# Tuning an antibody against a Spo0A domain protein

The target, a Lachnospiraceae protein containing a sporulation initiation factor Spo0A C-terminal domain: MTLEEVLMEVHYLKSYKGYPCLVSCVKRVVEDETRLCEIRKRVYLPVAEEQGIKLQNLEKNLRTVRDVFQMRGGIKMLEKHLGGKHEFFIYPRELIEALADCITNE

The starting antibody Fv: VH: QVQLVESGGGVAQPGRSLRLSCAASGFEFSDYRMHWVRQAPGKGLEWVAGIRTDGGRKYYTDSVKGRFTISRDNSRSTLYLDINSLRAEDTAVYYCARRSGYFFRYYFDLWGLGTLVTVSS VL: DIQVTQSPSSLSAFVGDRVTITCRASQGIDFRLNWYQQKPGRAPKLLISSGFRLARGVPSRFTASGSGTHFTLTISSLQPEDFATYYCQQSLFRGPSAFGGGTKVDIK

Predicted structure:
């Protein structure tokens, strides 16, 4: 299952400002999950540079993505694909990890 | 009551095969990823294998790849470990373990009592 | 794969002693370290999960801390029921998991 397919299930559109931010973050975690251990340095900062925005703006965009994803039933969708029960996301990194898990296992 | 109960252990000769079973009760088995962890007599814990909720993706420690097969039957709430080409170093107590901590970090919050496999010539 | 090394392999202590057990990871693992207790003839029991969170029913005399690659489990005042073997465990969200070699805590 592709990341595009997962995001389509919650109607998270490619036209949203957070879409490229989220996709690039998830891709970097899929390439090397140890990046989660220094996520600001090894994921957020490189993606902010790639997107031409400040790190603070990237982190703000990711918080908005987290909120929209949860509001549109994203937790239930991830439970469907990954199994188990899940609490709401406190941090955007938890969403990034869940999406990376979802697409690397299929 | 929430529990895991292993069975199928015993004494076997090298090169033989065994099937271990783990019966789950008191929770929705199909909601959880499951693992096998073993412990040789007088030794530490060694992770052996893990399986996703739908049985699709399976993971093994290097020393058992090609010889062991993890599987599950969600309709029977049962986890399996098929141990083929048994070796002396496979002698251990085998525990089934339930994975929790879903997205970010995982840990084993429920363990069975273990079943002993002894491989002797 | 990320290796974890646990020390000491064993120790002897009196009831009431403060005990510290160390786990080192071969590379940074964030807060992805769990601690388990195992009594002889029994299955392991979760003590502390990732992020230094006490499992339900675990006494507050158990604490964990760490940074980078260095992690500790501390028992502030050892009780008779705490004589057991303790294991640390690292796990990433996919791929193999690894346990430390264990630390046996005996009555002195």
């Amino acid at each position: 299952m592709t990341l595009e397919e997962v995001l389509m299930e919650v109607h998270y559109l490619k036209s949203y400002k957070g879409y490229p931010c989220l996709v690039s973050c998830v891709k970097r975690v899929v390439e090397d999950e140890t990046r989660l251990c220094e996520i600001r340095k090894r994921v957020y900062l490189p993606v902010a540079e790639e997107q031409g925005i400040k790190l603070q703006n990237l982190e703000k965009n990711l918080r908005t993505v987290r909120d929209v994803f949860q509001m549109r039933g994203g937790i239930k969708m991830l439970e469907k694909h990954l199994g188990g029960k899940h609490e709401f996301f406190i941090y955007p990194r938890e969403l990034i990890e869940a999406l990376a898990d979802c697409i690397t296992n299929e | 009551q929430v529990q895991l109960v292993e069975s199928g252990g015993g004494v076997a000769q090298p090169g033989r095969s065994l099937r271990l079973s783990c019966a789950a009760s008191g929770f929705e088995f199909s909601d959880y990823r499951m693992h096998w962890v073993r412990q040789a007599p007088g030794k530490g814990l060694e992770w052996v294998a893990g399986i996703r909720t739908d049985g699709g993706r399976k993971y093994y420690t290097d020393s058992v790849k090609g010889r062991f097969t993890i599987s599950r039957d969600n309709s029977r709430s049962t986890l399996y470990l098929d141990i083929n080409s048994l070796r002396a170093e496979d002698t251990a107590v085998y525990y089934c373990a339930r994975r929790s901590g879903y997205f970010f970090r995982y840990y084993f919050d429920l363990w069975g009592l273990g079943t002993l496999v002894t491989v002797s010539s | 794969d990320i290796q974890v090394t646990q020390s000491p392999s064993s120790l002897s202590a009196f009831v009431g002693d403060r005990v510290t057990i160390t786990c080192r990871a071969s590379q940074g693992i964030d807060f992805r370290l769990n601690w388990y207790q195992q009594k002889p003839g029994r299955a392991p029991k979760l003590l502390i999960s990732s992020g230094f969170r006490l499992a339900r029913g675990v006494p507050s005399r158990f604490t964990a801390s760490g940074s980078g690659t260095h992690f500790t489990l501390t028992i502030s005042s050892l009780q008779p029921e705490d004589f057991a073997t303790y294991y640390c465990q690292q796990s990433l969200f996919r791929g193999p998991s690894a346990f430390g070699g264990g630390t046996k805590v005996d009555i002195k």

The site combines acidic helix residues (E33, E94, E97, D101), a largely hydrophobic patch (L82, H86, F89, A98), a loop through G83 and G84, and a tail ending at E106. Antibody residues always carry VH or VL here, and the rest belong to the target. Numbering is sequential along each chain. All structures and binding effects below are computed, and none has been measured.

## Candidate 1

Combining VH R33I, VH F103E, VL R32E and VL F93W is predicted to impair binding relative to the start. No reliable pose emerges, so the original contacts are the only guide. VH R33 and VL R32 form salt bridges with D101 and E97, VH F103 sits on the hydrophobic patch, and VL F93 lies against V29, L36 and their neighbors. Removing two positive charges and adding two negative ones probably suits this acidic site poorly.

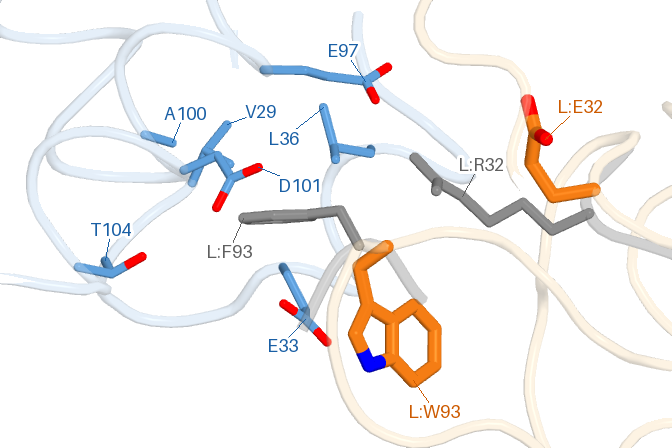
VL F93W and VL R32E laid onto the earlier pose near E33, E97 and D101, with old side chains gray, new ones orange and target residues blue. Throughout, dashed lines are the polar contacts of just the one model drawn; the text counts only contacts that most of the models share.

## Candidate 2

With VH T53I and VL G95Q, predicted affinity rises, and both mutations carry forward. VH T53 only grazes L82 and G83, whereas the more hydrophobic isoleucine packs against them. VL 95 makes no lasting contact before or after. The added packing is a plausible cause, though the two effects are not separated.

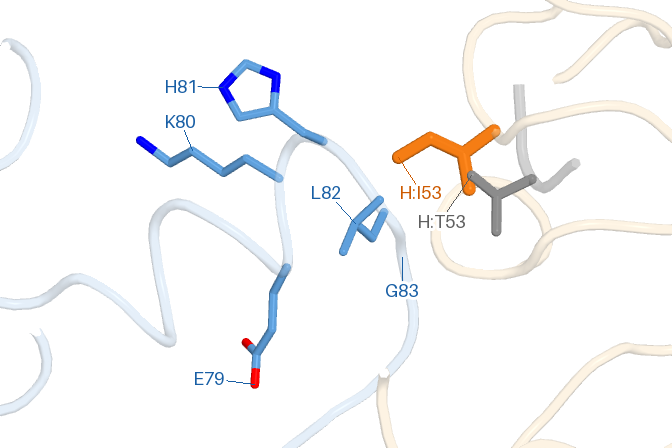
VH T53I beside target residues E79 through G83.

## Candidate 3

VH I53L, VH G101N, VL F31D and VL L92T together are computed to be strongly favorable, and all four are kept. VH N101 settles against G83 and G84, while VL T92 replaces a nonpolar contact with a hydrogen bond to E33, a natural match for a carboxylate. VH L53 touches the target more lightly than isoleucine, and VL 31 loses its faint contact with R93. Elsewhere, VH R57 and VH Y59 gain hydrogen bonds to the backbone of C102 and T104.

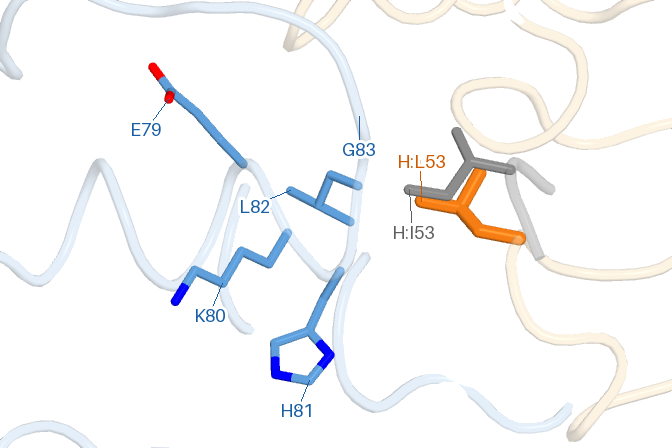
VH I53L next to the target stretch from E79 to G83.

## Candidate 4

Introducing VH L53Q, VH R57N, VH Y59N and VL R94N makes predicted affinity fall sharply. VH Q53 gains a hydrogen bond to the L82 backbone, and VL 94 trades one with V30 for one with E33. However, the asparagines at VH 57 and VH 59 lose the bonds to C102 and T104, perhaps because they lack the reach.

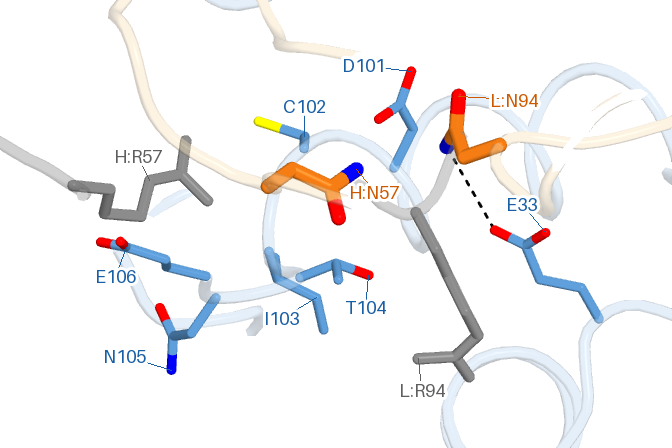
VL R94N and VH R57N with target E33 and D101 through E106.

## Candidate 5

VH F104Y alone is predicted to impair binding severely. The phenylalanine nestles among H86, F89, E94, E97 and A98. Tyrosine hydrogen-bonds to E94 but keeps only the two glutamates as packing partners. Its hydroxyl seems to draw the ring off the hydrophobic patch, at a cost the new bond does not repay.

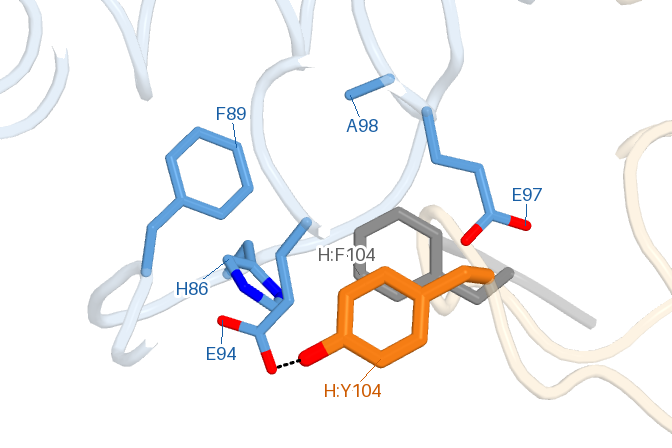
VH F104Y among target H86, F89, E94, E97 and A98.

## Candidate 6

The pair VH R33N and VL I29L is computed to be highly unfavorable. VH 33 gives up its salt bridge with D101 for a hydrogen bond to the L82 backbone. VL 29 merely brushes C37 in either form, which makes the lost charge pair the likelier explanation.

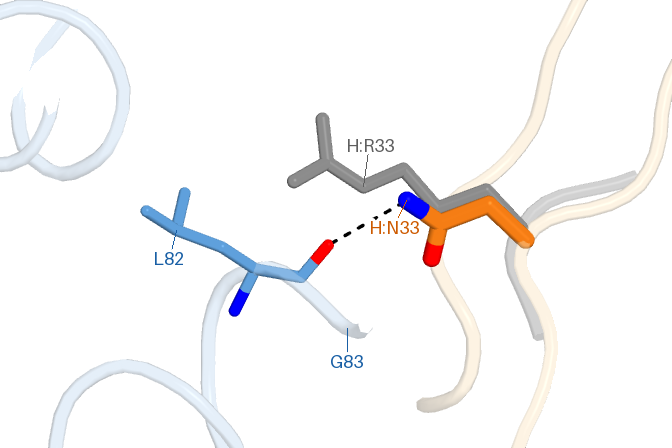
VH R33N near L82 and G83, with the old binder laid onto the new pose.

## Candidate 7

With VH L53T, VH N101G, VL D30G and VL T92G, predicted affinity falls steeply. This candidate cannot be placed on the target with confidence. In the best design so far, VH L53 skims K80 through G83, VH N101 meets G83 and G84, VL D30 rests on C37, and VL T92 bonds to E33. Three glycines at once remove side chains and may loosen the loops, but no single mutation can be blamed.

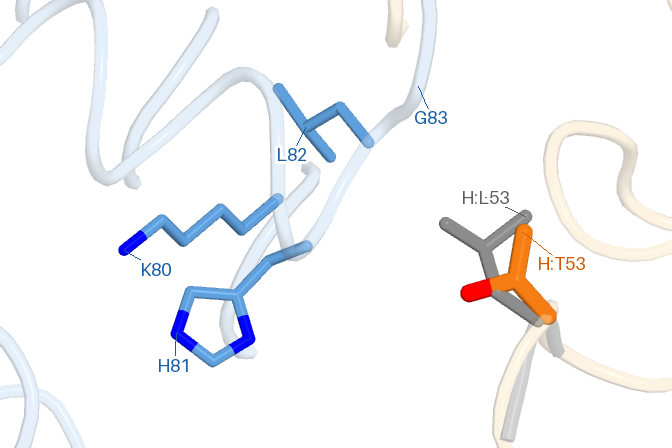
VH L53T laid onto the earlier pose beside K80 through G83.

## Candidate 8

VL G28F with VL F93D is predicted to impair binding greatly. VL F93 packs against V29, E33, A100, D101 and T104, while aspartate only grazes E33 and E97, which probably repel it. The pose shifts, and a new contact between VL F28 and E38 apparently cannot compensate.

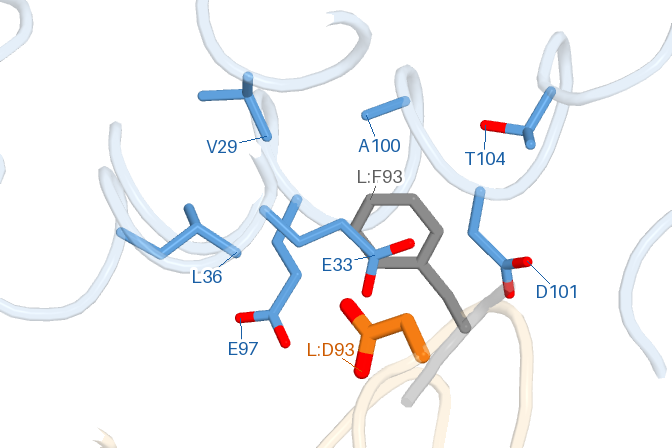
VL F93D and its target surroundings, including V29, E33, E97 and D101.

## Candidate 9

The single mutation VH L53M is computed to be strongly unfavorable. Leucine lightly touches K80 through G83, and methionine brushes only H81. That small local difference hardly explains the result, although VH R57 and VH Y59 also lose their bonds to C102 and T104. Leucine may help position their loop.

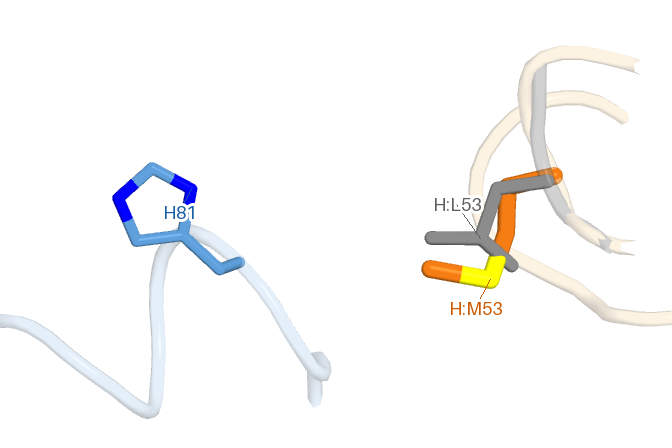
VH L53M near H81, with the old binder laid onto the new pose.

## Candidate 10

VH Y59S and VH N101H leave predicted affinity about the same, and neither is kept. Serine loses the T104 hydrogen bond and the N105 contact but still meets E106. VH H101 adds backbone-to-backbone hydrogen bonds with G84 and K85. The gain at the target's loop may offset the loss at its tail.

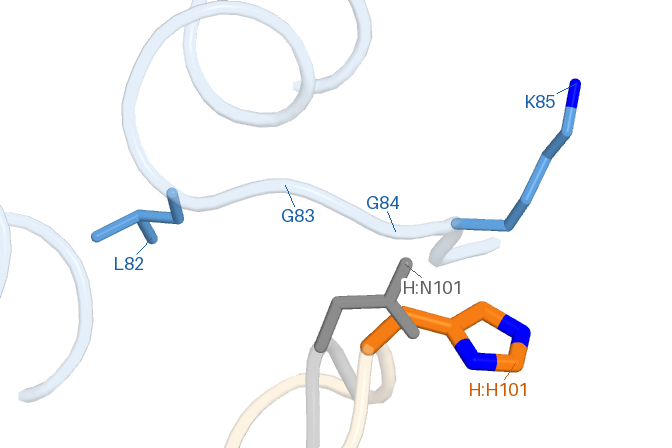
VH N101H alongside target L82 through K85.

## Candidate 11

On its own, VH R33H makes predicted affinity fall sharply. The salt bridge with D101 disappears, and histidine, shorter and mostly uncharged, scarcely reaches L82. The bonds from VH R57 to C102 and VH Y59 to T104 go too. Together with candidate 6, this suggests that VH 33 needs a long, positive side chain.

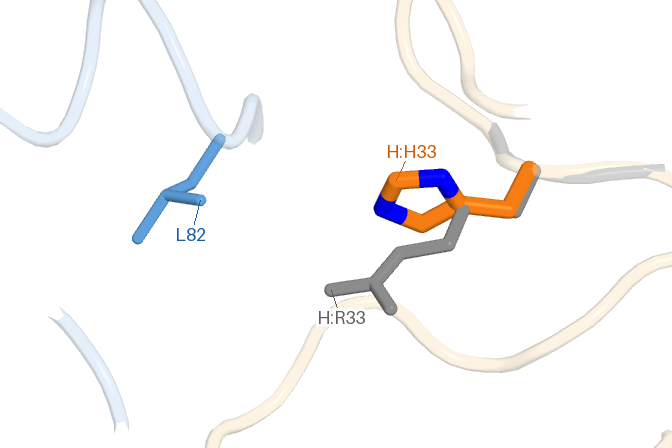
VH R33H near L82, with the old binder laid onto the new pose.

## Candidate 12

VL D30G by itself is predicted to improve binding, giving a new best design so far. Contact with C37 weakens, but VL R32 now packs against L36, and VH D31 meets G83 and hydrogen-bonds to the G84 backbone. Shedding a negative charge near an acidic surface may help, as may a more flexible loop. The same mutation appears in candidate 7, showing how a group can hide a useful change.

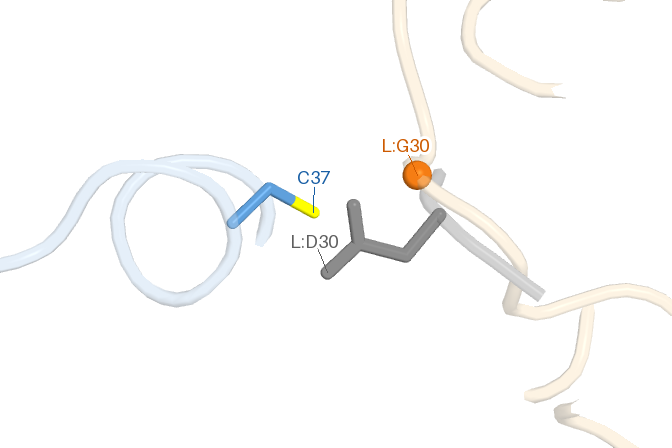
VL D30G beside target C37.

## Candidate 13

Pairing VH Y106W with VL R32G is computed to be very unfavorable. Both original residues hold E97, the tyrosine by a hydrogen bond and the arginine by a salt bridge, and VL R32 also leans on L36. Neither replacement keeps a stable contact, so leaving E97 without these partners probably drives the loss.

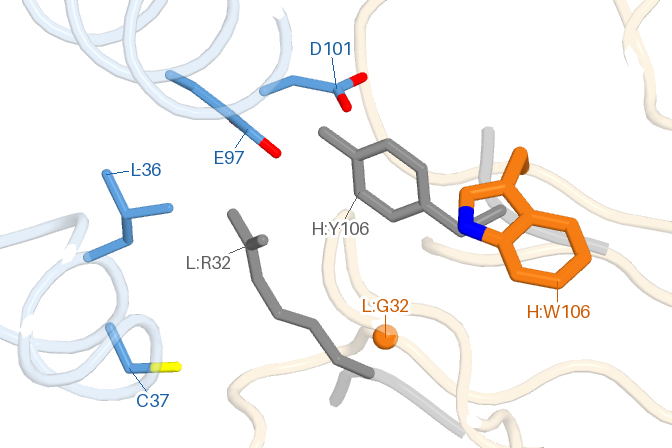
VL R32G and VH Y106W with target L36, C37, E97 and D101.

## Candidate 14

VH R52H, VL G28A, VL R32L and VL Q95G are together predicted to impair binding severely. VH 52 loses its salt bridge with D101 and its hydrogen bonds to the D101 and T104 backbone. VL 32 lets go of L36 and E97, VL 95 loses a backbone bond with E106, and VL 28 stays marginal. Removing arginines from acidic partners is again a likely cause.

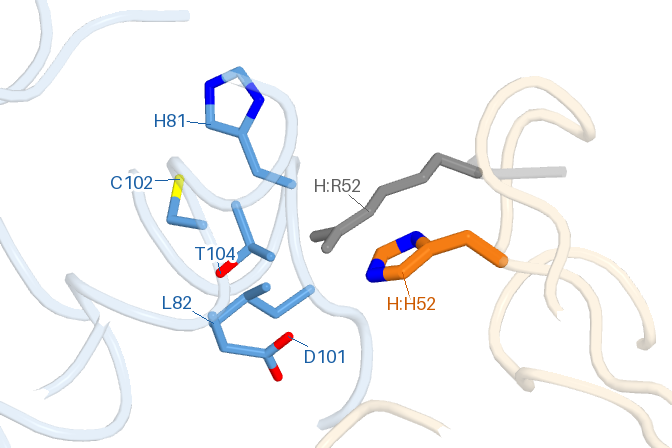
VH R52H near target H81, L82, D101, C102 and T104.

## Candidate 15

With VH Y59T, VH F104Y, VL G28F and VL F93L, predicted affinity falls a long way. VH T59 retains only E106, and VH Y104 only E97. VL L93 gains a backbone hydrogen bond to E33 but loses A100 and T104, while VL F28 packs against C37. VH F104Y, costly alone in candidate 5, could account for much of the drop.

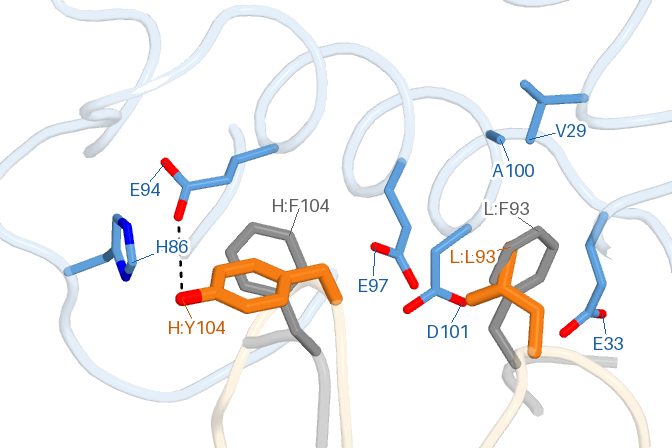
VL F93L and VH F104Y amid target residues including E33, H86, E97 and D101.

## What this target wants from a binder

The best design overall is candidate 12: VH: QVQLVESGGGVAQPGRSLRLSCAASGFEFSDYRMHWVRQAPGKGLEWVAGIRLDGGRKYYTDSVKGRFTISRDNSRSTLYLDINSLRAEDTAVYYCARRSNYFFRYYFDLWGLGTLVTVSS VL: DIQVTQSPSSLSAFVGDRVTITCRASQGIGDRLNWYQQKPGRAPKLLISSGFRLARGVPSRFTASGSGTHFTLTISSLQPEDFATYYCQQSTFRQPSAFGGGTKVDIK

It carries VH T53L, VH G101N, VL D30G, VL F31D, VL L92T and VL G95Q. Its predicted binding is far better than that of the start, and its interface is modelled with confidence.

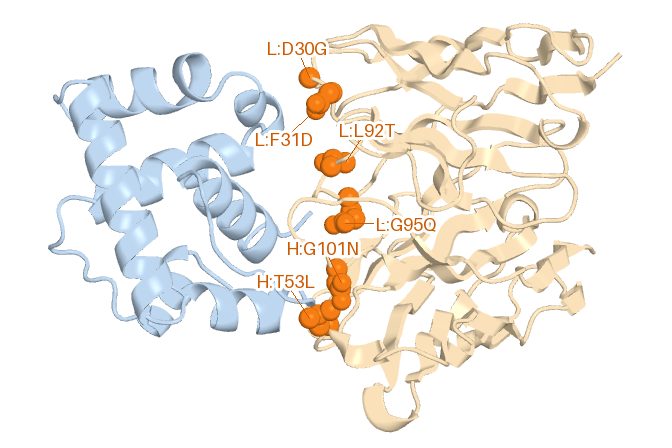
The final complex, with the target pale blue, the binder pale orange and side chains that differ from the start as orange spheres.

The predictions favor positive charges and hydrogen-bond donors facing the target's acids. VH R33, VH R52 and VH R99 surround D101, VL R32 and VH Y106 hold E97, and VL T92 bonds to E33. Of these, only VH R33 is tested alone.

They also favor phenylalanine at the main packing positions: VH F103 and VH F104 on the hydrophobic patch, and VL F93 between E33 and A100. Around the rim, leucine is preferred to methionine at VH 53, and glycine to aspartate at VL 30. VH N101 meets the G83 loop, while VH R57 and VH Y59 bond to the backbone near the target's tail, although serine at VH 59 is tolerated alongside histidine at VH 101.

The predictions argue against shortening the arginines that face acids, replacing the packing rings with acidic side chains, and adding even a hydroxyl to VH F104.